# Substitutions in a minibinder against FliS

A single tryptophan, the only one in the target's sequence, sits among hydrophobic helical residues at the binding site. The target is the flagellar secretion chaperone FliS from Candidatus Paracaedibacteraceae, and the binder has 79 residues and four helices. All structures and binding effects here are computed and would need testing by experiment.

Target: MYNAQMRQYHKAEVVTASQMVQVAILLDHCAGLLRRAKVAIETKDYEQRHHCIDKVMVIISSIQSSLVVDRSPEIAEISAFFNNIVTFLLEVTLKEDTNLCEQVQIALSEMASIWRLADSHKSSPNKTDVSPVSDSMIMNI

Starting design: DELLRRLRRYLRRRLVDDDDDGDEDELIVDLLVRIVENRQNDPDFTEQFIDAFYEFLRRSARNEPVRRIISASLRRRRQ

Modelled complex:
Amino acid sequence: MYNAQMRQYHKAEVVTASQMVQVAILLDHCAGLLRRAKVAIETKDYEQRHHCIDKVMVIISSIQSSLVVDRSPEIAEISAFFNNIVTFLLEVTLKEDTNLCEQVQIALSEMASIWRLADSHKSSPNKTDVSPVSDSMIMNI
Amino acid sequence: DELLRRLRRYLRRRLVDDDDDGDEDELIVDLLVRIVENRQNDPDFTEQFIDAFYEFLRRSARNEPVRRIISASLRRRRQ
């Protein structure tokens, strides 16, 4: 019974999170799948490797489709980056490159962390980094 | 609406397996549908996304594995 209640509670938190946090959750999920894909390559479980990598490509492509490419060159650059991530994942599959797989996983995890921080800056109170504005900030050389 | 229902069905087929992760897979599908549904209804989201991406690029200059992905990605565009 406890596990069922924890699942329902977790689902409610996820669906009420901001869109930035929701993207971060998706990116972290992808990183987890890539960790599993790396293990699958190392143990020659090619069905599991394909399964994990295919899910990541679907998730990344879906996030990419939520972007409006015509709005700005910045969005086009982001979309191109995600296209390249998908291309890297195809290379992981073709070459069984566990190092590349891990590098993509680390990049997605770092993105997730930054997406959460971006949301926190918008909704959190200012840090009490008042310290340096007084005198010590001038001395922070 | 009917387009979002087709998207959900597609994503469920691609992402939800019959293993232990079924409940989490369904949450991932829910999140994806919500993000696609809401893309045009939240102009602040696009700005937040761009800001976060450039922060990612800025911080990645100091994270060797991530910097390599970014550098390799730029080279790959030409291919």
């Amino acid at each position: 019974m406890y596990n069922a209640q924890m699942r329902q509670y977790h689902k409610a938190e996820v669906v009420t999170a901001s869109q930035m946090v929701q993207v971060a959750i998706l990116l972290d999920h992808c990183a987890g799948l890539l960790r599993r894909a790396k293990v699958a390559i190392e143990t020659k479980d090619y069905e599991q490797r394909h399964h994990c990598i295919d899910k990541v490509m679907v998730i990344i492509s879906s996030i990419q489709s939520s972007l409006v490419v015509d709005r700005s060159p910045e969005i086009a650059e982001i979309s191109a980056f995600f296209n390249n991530i998908v291309t890297f994942l195809l290379e992981v599959t073709l070459k069984e490159d566990t190092n590349l797989c891990e590098q993509v996983q680390i990049a997605l995890s770092e993105m997730a962390s930054i997406w959460r921080l971006a949301d926190s800056h918008k909704s959190s109170p200012n840090k009490t980094d008042v310290s340096p504005v007084s005198d010590s900030m001038i001395m922070n050389i | 609406d009917e387009l979002l229902r087709r998207l959900r069905r597609y994503l469920r087929r691609r992402l939800v397996d019959d293993d232990d992760d079924g409940d989490e897979d369904e949450l991932i599908v829910d999140l994806l549908v919500r993000i696609v549904e809401n893309r045009q209804n939240d102009p602040d989201f696009t700005e937040q996304f761009i800001d976060a991406f450039y922060e990612f690029l800025r911080r990645s200059a100091r994270n060797e594995p991530v910097r390599r992905i970014i550098s390799a990605s730029l080279r790959r565009r030409r291919q």

Each trial alters the best design so far and is compared with it. Substituted residues and numbered helices are the binder's; the residues they contact are the target's.

## Trial 1: alanine in place of Ile50, valine in place of Pro65

Predicted binding is about level, so the starting design stays. In helix 3, the small Ala50 keeps the target's Glu74 but loses Ile75. In helix 4, Val65 trades Ile106 for Phe88, Gln103 and Val104, perhaps offsetting that loss.

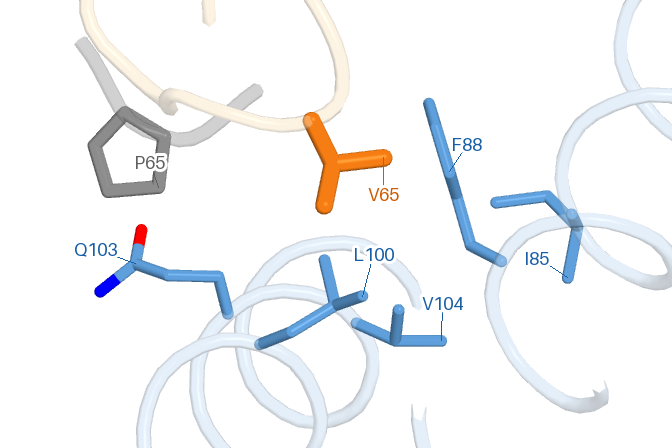
Valine (orange) in place of Pro65 (gray, overlaid), with target residues in blue, including Phe88, Gln103 and Val104. These views use one predicted model apiece and draw its polar contacts as dashes; the text counts only contacts that most of the models share.

## Trial 2: asparagine in place of Asp17, tyrosine in place of Arg68

The pair is expected neither to help nor to hurt, and is set aside. Neutral Asn17, in the first loop, retains the hydrogen bond to the target's His51 but cannot form the salt bridge to Lys55. Tyr68 in helix 4 settles against Gln103, which arginine only grazed.

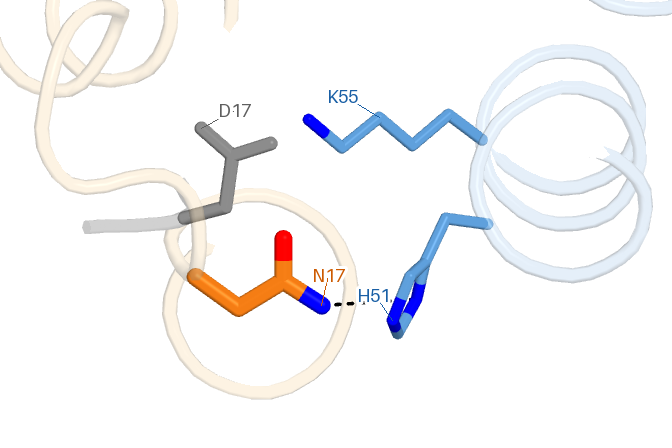
Asparagine in place of Asp17, by the target's His51 and Lys55.

## Trial 3: glutamate in place of Asp42, tryptophan in place of Phe45, isoleucine in place of Phe53 and Arg76

A large predicted loss rules these out. In helix 3, Trp45 loses the target's Gln19 and Val23, and Ile53 exchanges Phe81 for Ile114. Ile76 gives up both Phe88 and the Glu91 salt bridge, while the loop's Glu42 holds no contact. Disrupting several patches at once probably explains the size of the drop.

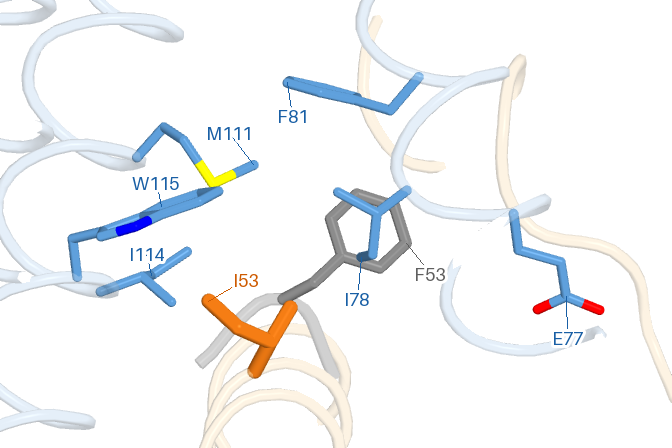
Isoleucine in place of Phe53, near the target's Ile78, Phe81, Ile114 and Trp115.

## Trial 4: asparagine in place of Asp23 and Ile50, lysine in place of Arg59, methionine in place of Pro65

No clear change in binding is predicted, and none is kept. Asn23 forfeits the salt bridge to the target's Arg7, Asn50 moves from Glu74 and Ile75 to Ile78, and Lys59 stays on Ile114. Flexible Met65 reaches Phe88, Leu100, Gln103 and Val104, but the binder's Val66 loses its contacts, as in trial 1.

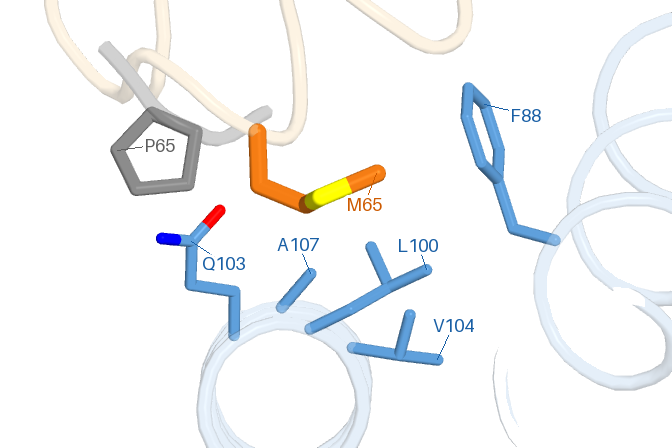
Methionine in place of Pro65 (overlaid), near the target's Phe88, Leu100, Gln103 and Val104.

## Trial 5: valine in place of Arg34, histidine in place of Arg39, isoleucine in place of Phe56, lysine in place of Arg68

This set is predicted to weaken binding and is dropped. In helix 2, Val34 loses the target's Val15, and His39 lacks arginine's hydrogen bond to the Ser65 backbone. Ile56 gains Trp115 but sheds Phe81 and Glu110, suggesting that a ring spans this patch better. Lys68 remains marginal.

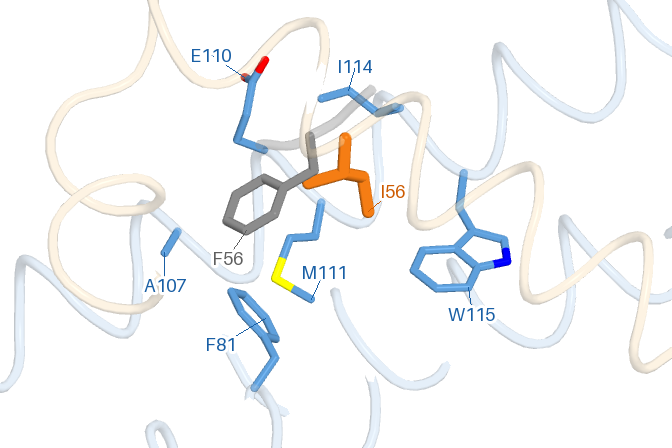
Isoleucine in place of Phe56, among the target's Phe81, Met111, Ile114 and Trp115.

## Trial 6: asparagine in place of Gln48, glycine in place of Ala52

These helix 3 substitutions are expected to hurt, so the starting design stands. Asn48 still meets the target's Met20, but Gly52 lacks the methyl group that rested on Trp115. Glycine also tends to destabilize helices, making it the likelier cause.

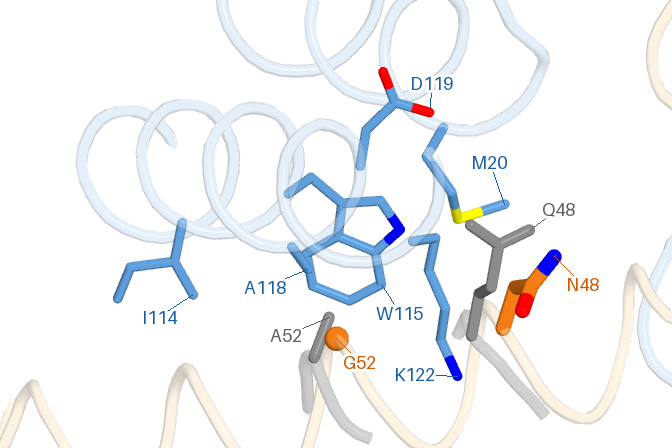
Asparagine in place of Gln48 and glycine in place of Ala52, near the target's Met20 and Trp115.

## Trial 7: isoleucine in place of Leu31, leucine in place of Ser73

Predicted binding hardly moves, and neither is retained. Ile31 in helix 2 preserves leucine's contacts with the target's Val14, Gln22, Ile25 and Leu26. Leu73 in helix 4 adds hydrophobic contact with Phe81 and Ile85, possibly canceled by losses at the binder's Val66 and Ile69.

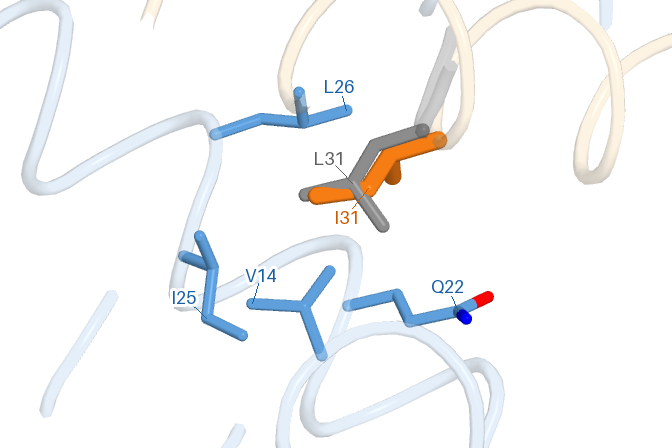
Isoleucine in place of Leu31, against the target's Val14, Gln22, Ile25 and Leu26.

## Trial 8: phenylalanine in place of Glu24, leucine in place of Glu26 and Val66, glutamate in place of Gln40

The result is a predicted gain, and all four carry forward. In helix 2, Phe24 lies against the target's His29 without glutamate's hydrogen bond, Glu40 picks up Val68, and Leu26 has no stable partner. Leu66 keeps valine's Ile106 and Ala107, perhaps fitting them more snugly, while the binder's Arg68 gains a salt bridge to Glu91. No single substitution can take the credit.

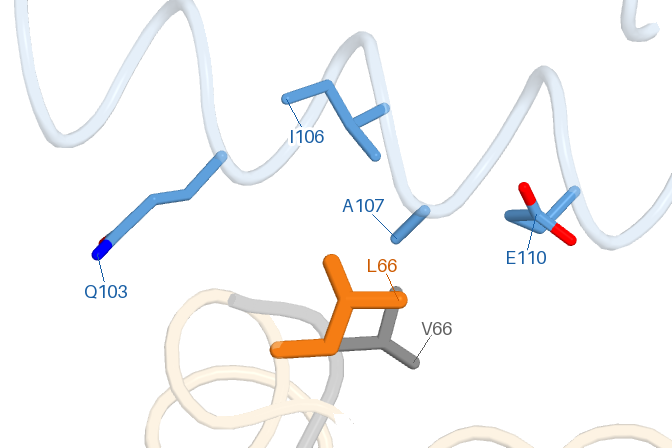
Leucine in place of Val66, beside the target's Ile106 and Ala107.

## Trial 9: valine in place of Glu40, tyrosine in place of Leu66

Together these are expected to hurt, so the trial 8 design stays. Val40 slips almost clear of the target's Val68. Tyr66 adds Gln103 and Glu110, but the binder's Pro65 loses its backbone hydrogen bond to Gln103. The larger ring may crowd helix 4.

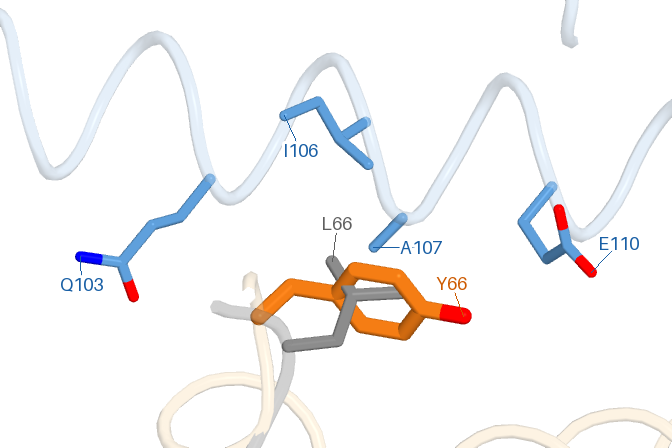
Tyrosine in place of Leu66, by the target's Gln103, Ile106, Ala107 and Glu110.

## Trial 10: tryptophan in place of Asp25, Arg34 and Glu40, tyrosine in place of Arg76

The four rings are predicted to weaken binding and are discarded. Trp25 covers the target's Leu33, Lys55 and Ile59, and Tyr76 reaches Glu77, but Trp34 only skims the surface and Trp40 loses Val68. The binder's Ile28, Ile35 and Phe49 each shed a contact, so the bulk may disturb existing packing.

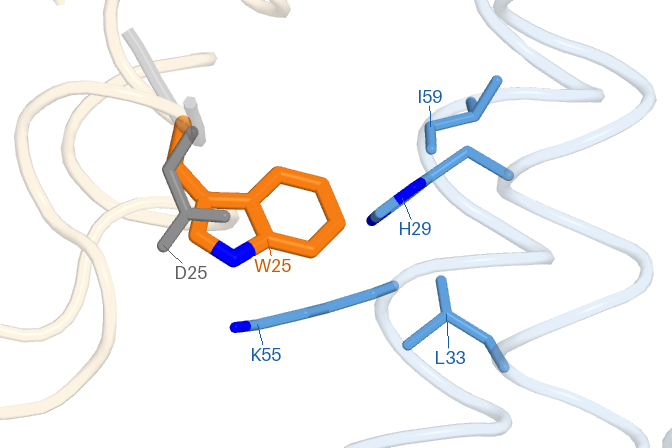
Tryptophan in place of Asp25, near the target's Leu33, Lys55 and Ile59.

## Trial 11: isoleucine in place of Leu11, glutamine in place of Ile28, lysine in place of Ala52, phenylalanine in place of Leu66

The predicted loss is large, and nothing carries forward. The binder shifts on the target, and Ile11 in helix 1 now meets Val58. Polar Gln28 hydrogen-bonds to His29 but loses Ile59, Lys52 leaves Trp115 for Ile114 and Leu117, and Phe66 turns from Ile106 toward Phe81, Ile85 and Phe88. Long or bulky replacements at 52 and 66 may force the shift.

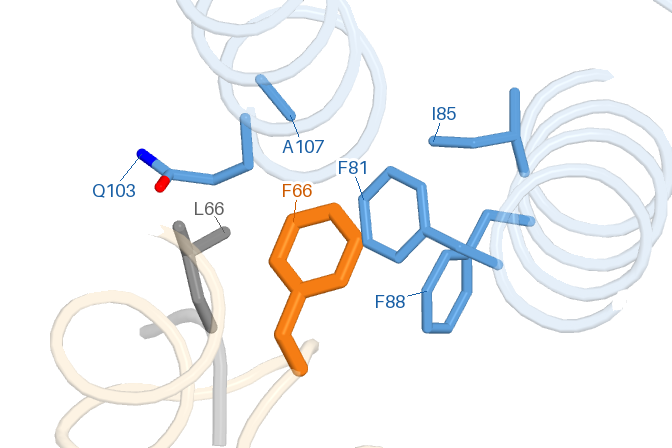
Phenylalanine in place of Leu66 (overlaid), near the target's Phe81, Ile85, Phe88 and Ala107.

## Trial 12: arginine in place of Leu27, valine in place of Leu57

Binding is predicted to weaken, and both are dropped. Leu27 in helix 2 lay on the target's Lys11 and Val14, whereas arginine finds no lasting contact, perhaps repelled by the lysine. Val57 loses only a faint touch on Glu77.

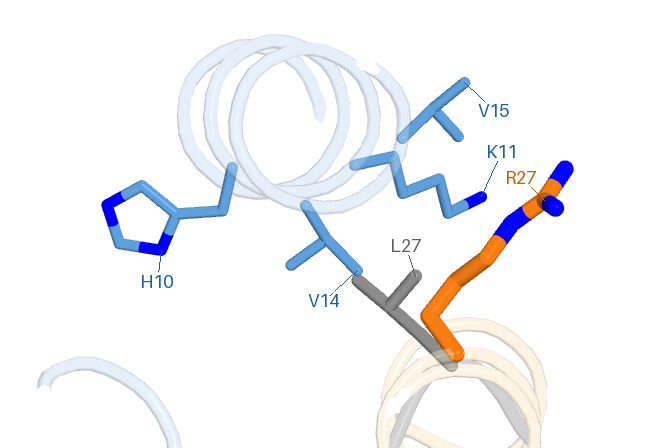
Arginine in place of Leu27, near the target's Lys11 and Val14.

## Trial 13: proline in place of Gly22, glutamine in place of Thr46

This pair is predicted to strengthen binding and becomes the best design so far. Thr46 in helix 3 rested on the target's Ile75; the longer Gln46 hydrogen-bonds to the backbone of Ser66 and Val68 and lies along Leu67 and Val68. Pro22 has no steady partner but may stiffen the start of helix 2, and the binder's nearby Asp20 gains a salt bridge to Arg36. Either substitution could contribute.

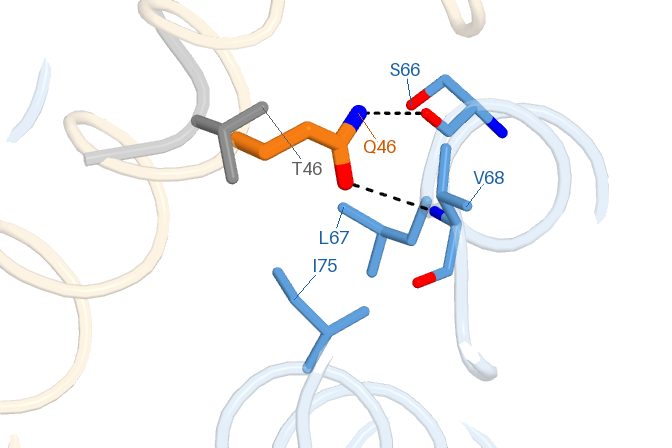
Glutamine in place of Thr46, by the target's Ser66, Leu67, Val68 and Ile75.

## Trial 14: tryptophan in place of Tyr10, leucine in place of Arg14, valine in place of Leu32, tyrosine in place of Phe45

A predicted loss leaves the trial 13 design in place. In helix 1, Trp10 makes no firm contact and Leu14 gives up the salt bridge to the target's Asp54. The shorter Val32 no longer reaches Ile59 or Ser62. These losses apparently outweigh the new hydrogen bond from Tyr45 to Ser66.

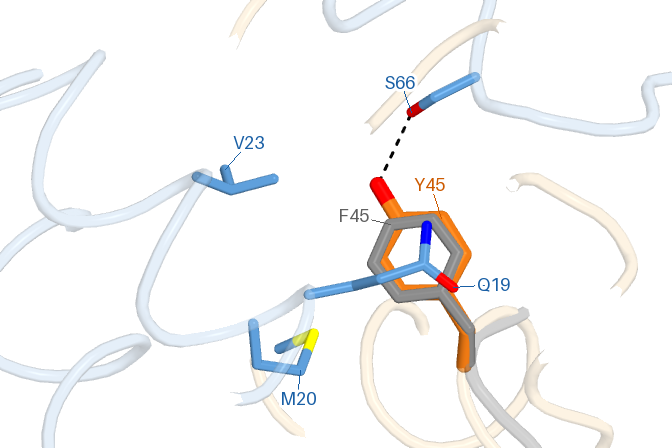
Tyrosine in place of Phe45, among the target's Gln19, Met20, Val23 and Ser66.

## Trial 15: serine in place of Arg34, leucine in place of Phe45, methionine in place of Leu57, valine in place of Ile69

The combination is expected to hurt and is not kept. Positions 34 and 57 had little contact to lose, but Leu45 falls short of the target's Val23, and Val69 in helix 4 falls short of Phe88. Smaller side chains probably leave these hydrophobic surfaces less well covered.

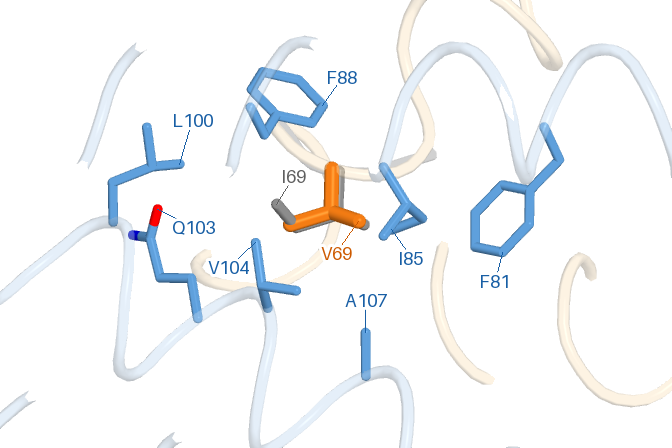
Valine in place of Ile69, near the target's Phe81, Phe88, Val104 and Ala107.

## Trial 16: leucine in place of Phe45, asparagine in place of Phe49, lysine in place of Arg59, serine in place of Ala72

Predicted binding is essentially unchanged, so the trial 13 design stays. Asn49 swaps extensive packing on the target's Val23, Ile63, Leu67, Ile78, Phe82 and Trp115 for a hydrogen bond to Trp115. Leu45 again loses Val23, Lys59 loosens from Ile114, and Ser72 remains peripheral. The contacts do not explain this tolerance, though it suggests Leu45 alone did not cause the previous loss.

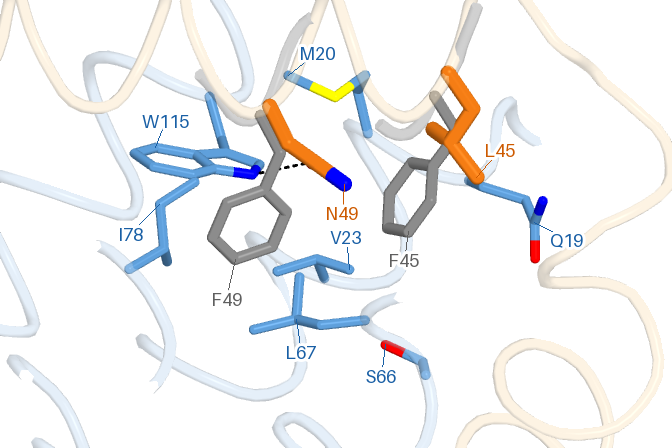
Asparagine in place of Phe49 and leucine in place of Phe45, near the target's Met20, Val23 and Trp115.

## Trial 17: tyrosine in place of Asp20, leucine in place of Asp23, isoleucine in place of Phe24, histidine in place of Phe49

These bring a large predicted loss and are rejected. The binder cannot be placed reliably, so its new contacts are unknown. Tyr20 removes the charge that paired with the target's Arg36, Ile24 replaces the ring on His29, and His49 puts a polar ring in a hydrophobic pocket; Asp23 had no stable partner. Given trial 16, losing Phe49 may not be the whole explanation.

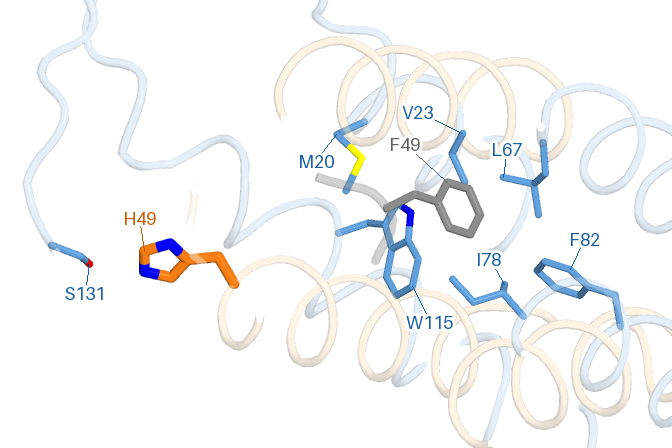
Histidine in place of Phe49, overlaid on the earlier pose near the target's Val23, Ile78, Phe82 and Trp115.

## The resulting design

The best design overall comes from trial 13. It carries Pro22, Phe24, Leu26, Glu40, Gln46 and Leu66, has a confidently modeled interface, and is predicted to bind more strongly than the starting design.

Final design: DELLRRLRRYLRRRLVDDDDDPDFDLLIVDLLVRIVENRENDPDFQEQFIDAFYEFLRRSARNEPLRRIISASLRRRRQ

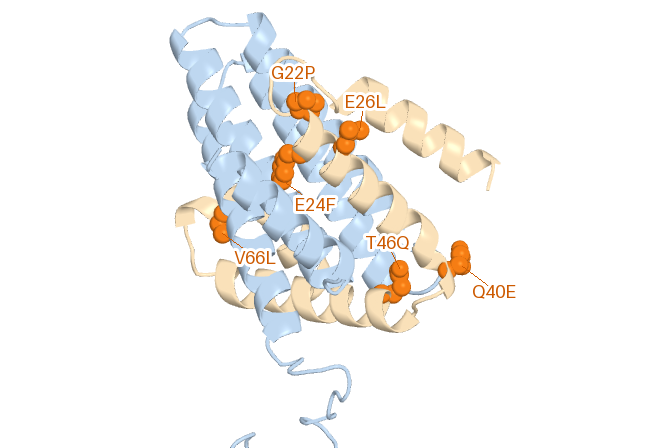
The final complex, with the target in pale blue, the binder in pale orange and substituted side chains as orange spheres.

## What FliS wants from a binder

The predictions favor broad hydrophobic coverage by three helices, though grouped substitutions leave individual contributions uncertain. In helix 2, aliphatic residues at 27, 28, 31 and 32 cover the target's Val14, Leu26 and Ile59. In helix 3, phenylalanines at 45, 49, 53 and 56 span the surface from Val23 to Phe81 and Ile114, with a small alanine at 52 against Trp115; positions 45 and 49 tolerate some change. In helix 4, leucine at 66 suits Ile106 and Ala107, and isoleucine at 69 reaches Phe88.

Around this core, the favored design places the binder's Arg39 and Gln46 along the target's backbone from Ser65 to Val68. It also pairs Arg14 with the target's Asp54, Asp20 with Arg36, and Arg68 with Glu91.

The predictions argue against aromatic rings at 66, glycine or lysine at 52, arginine at 27, shorter side chains at 32 and 69, and loading helix 2 with tryptophans. Extra contacts alone do not reliably improve predicted binding, especially when neighboring residues lose theirs.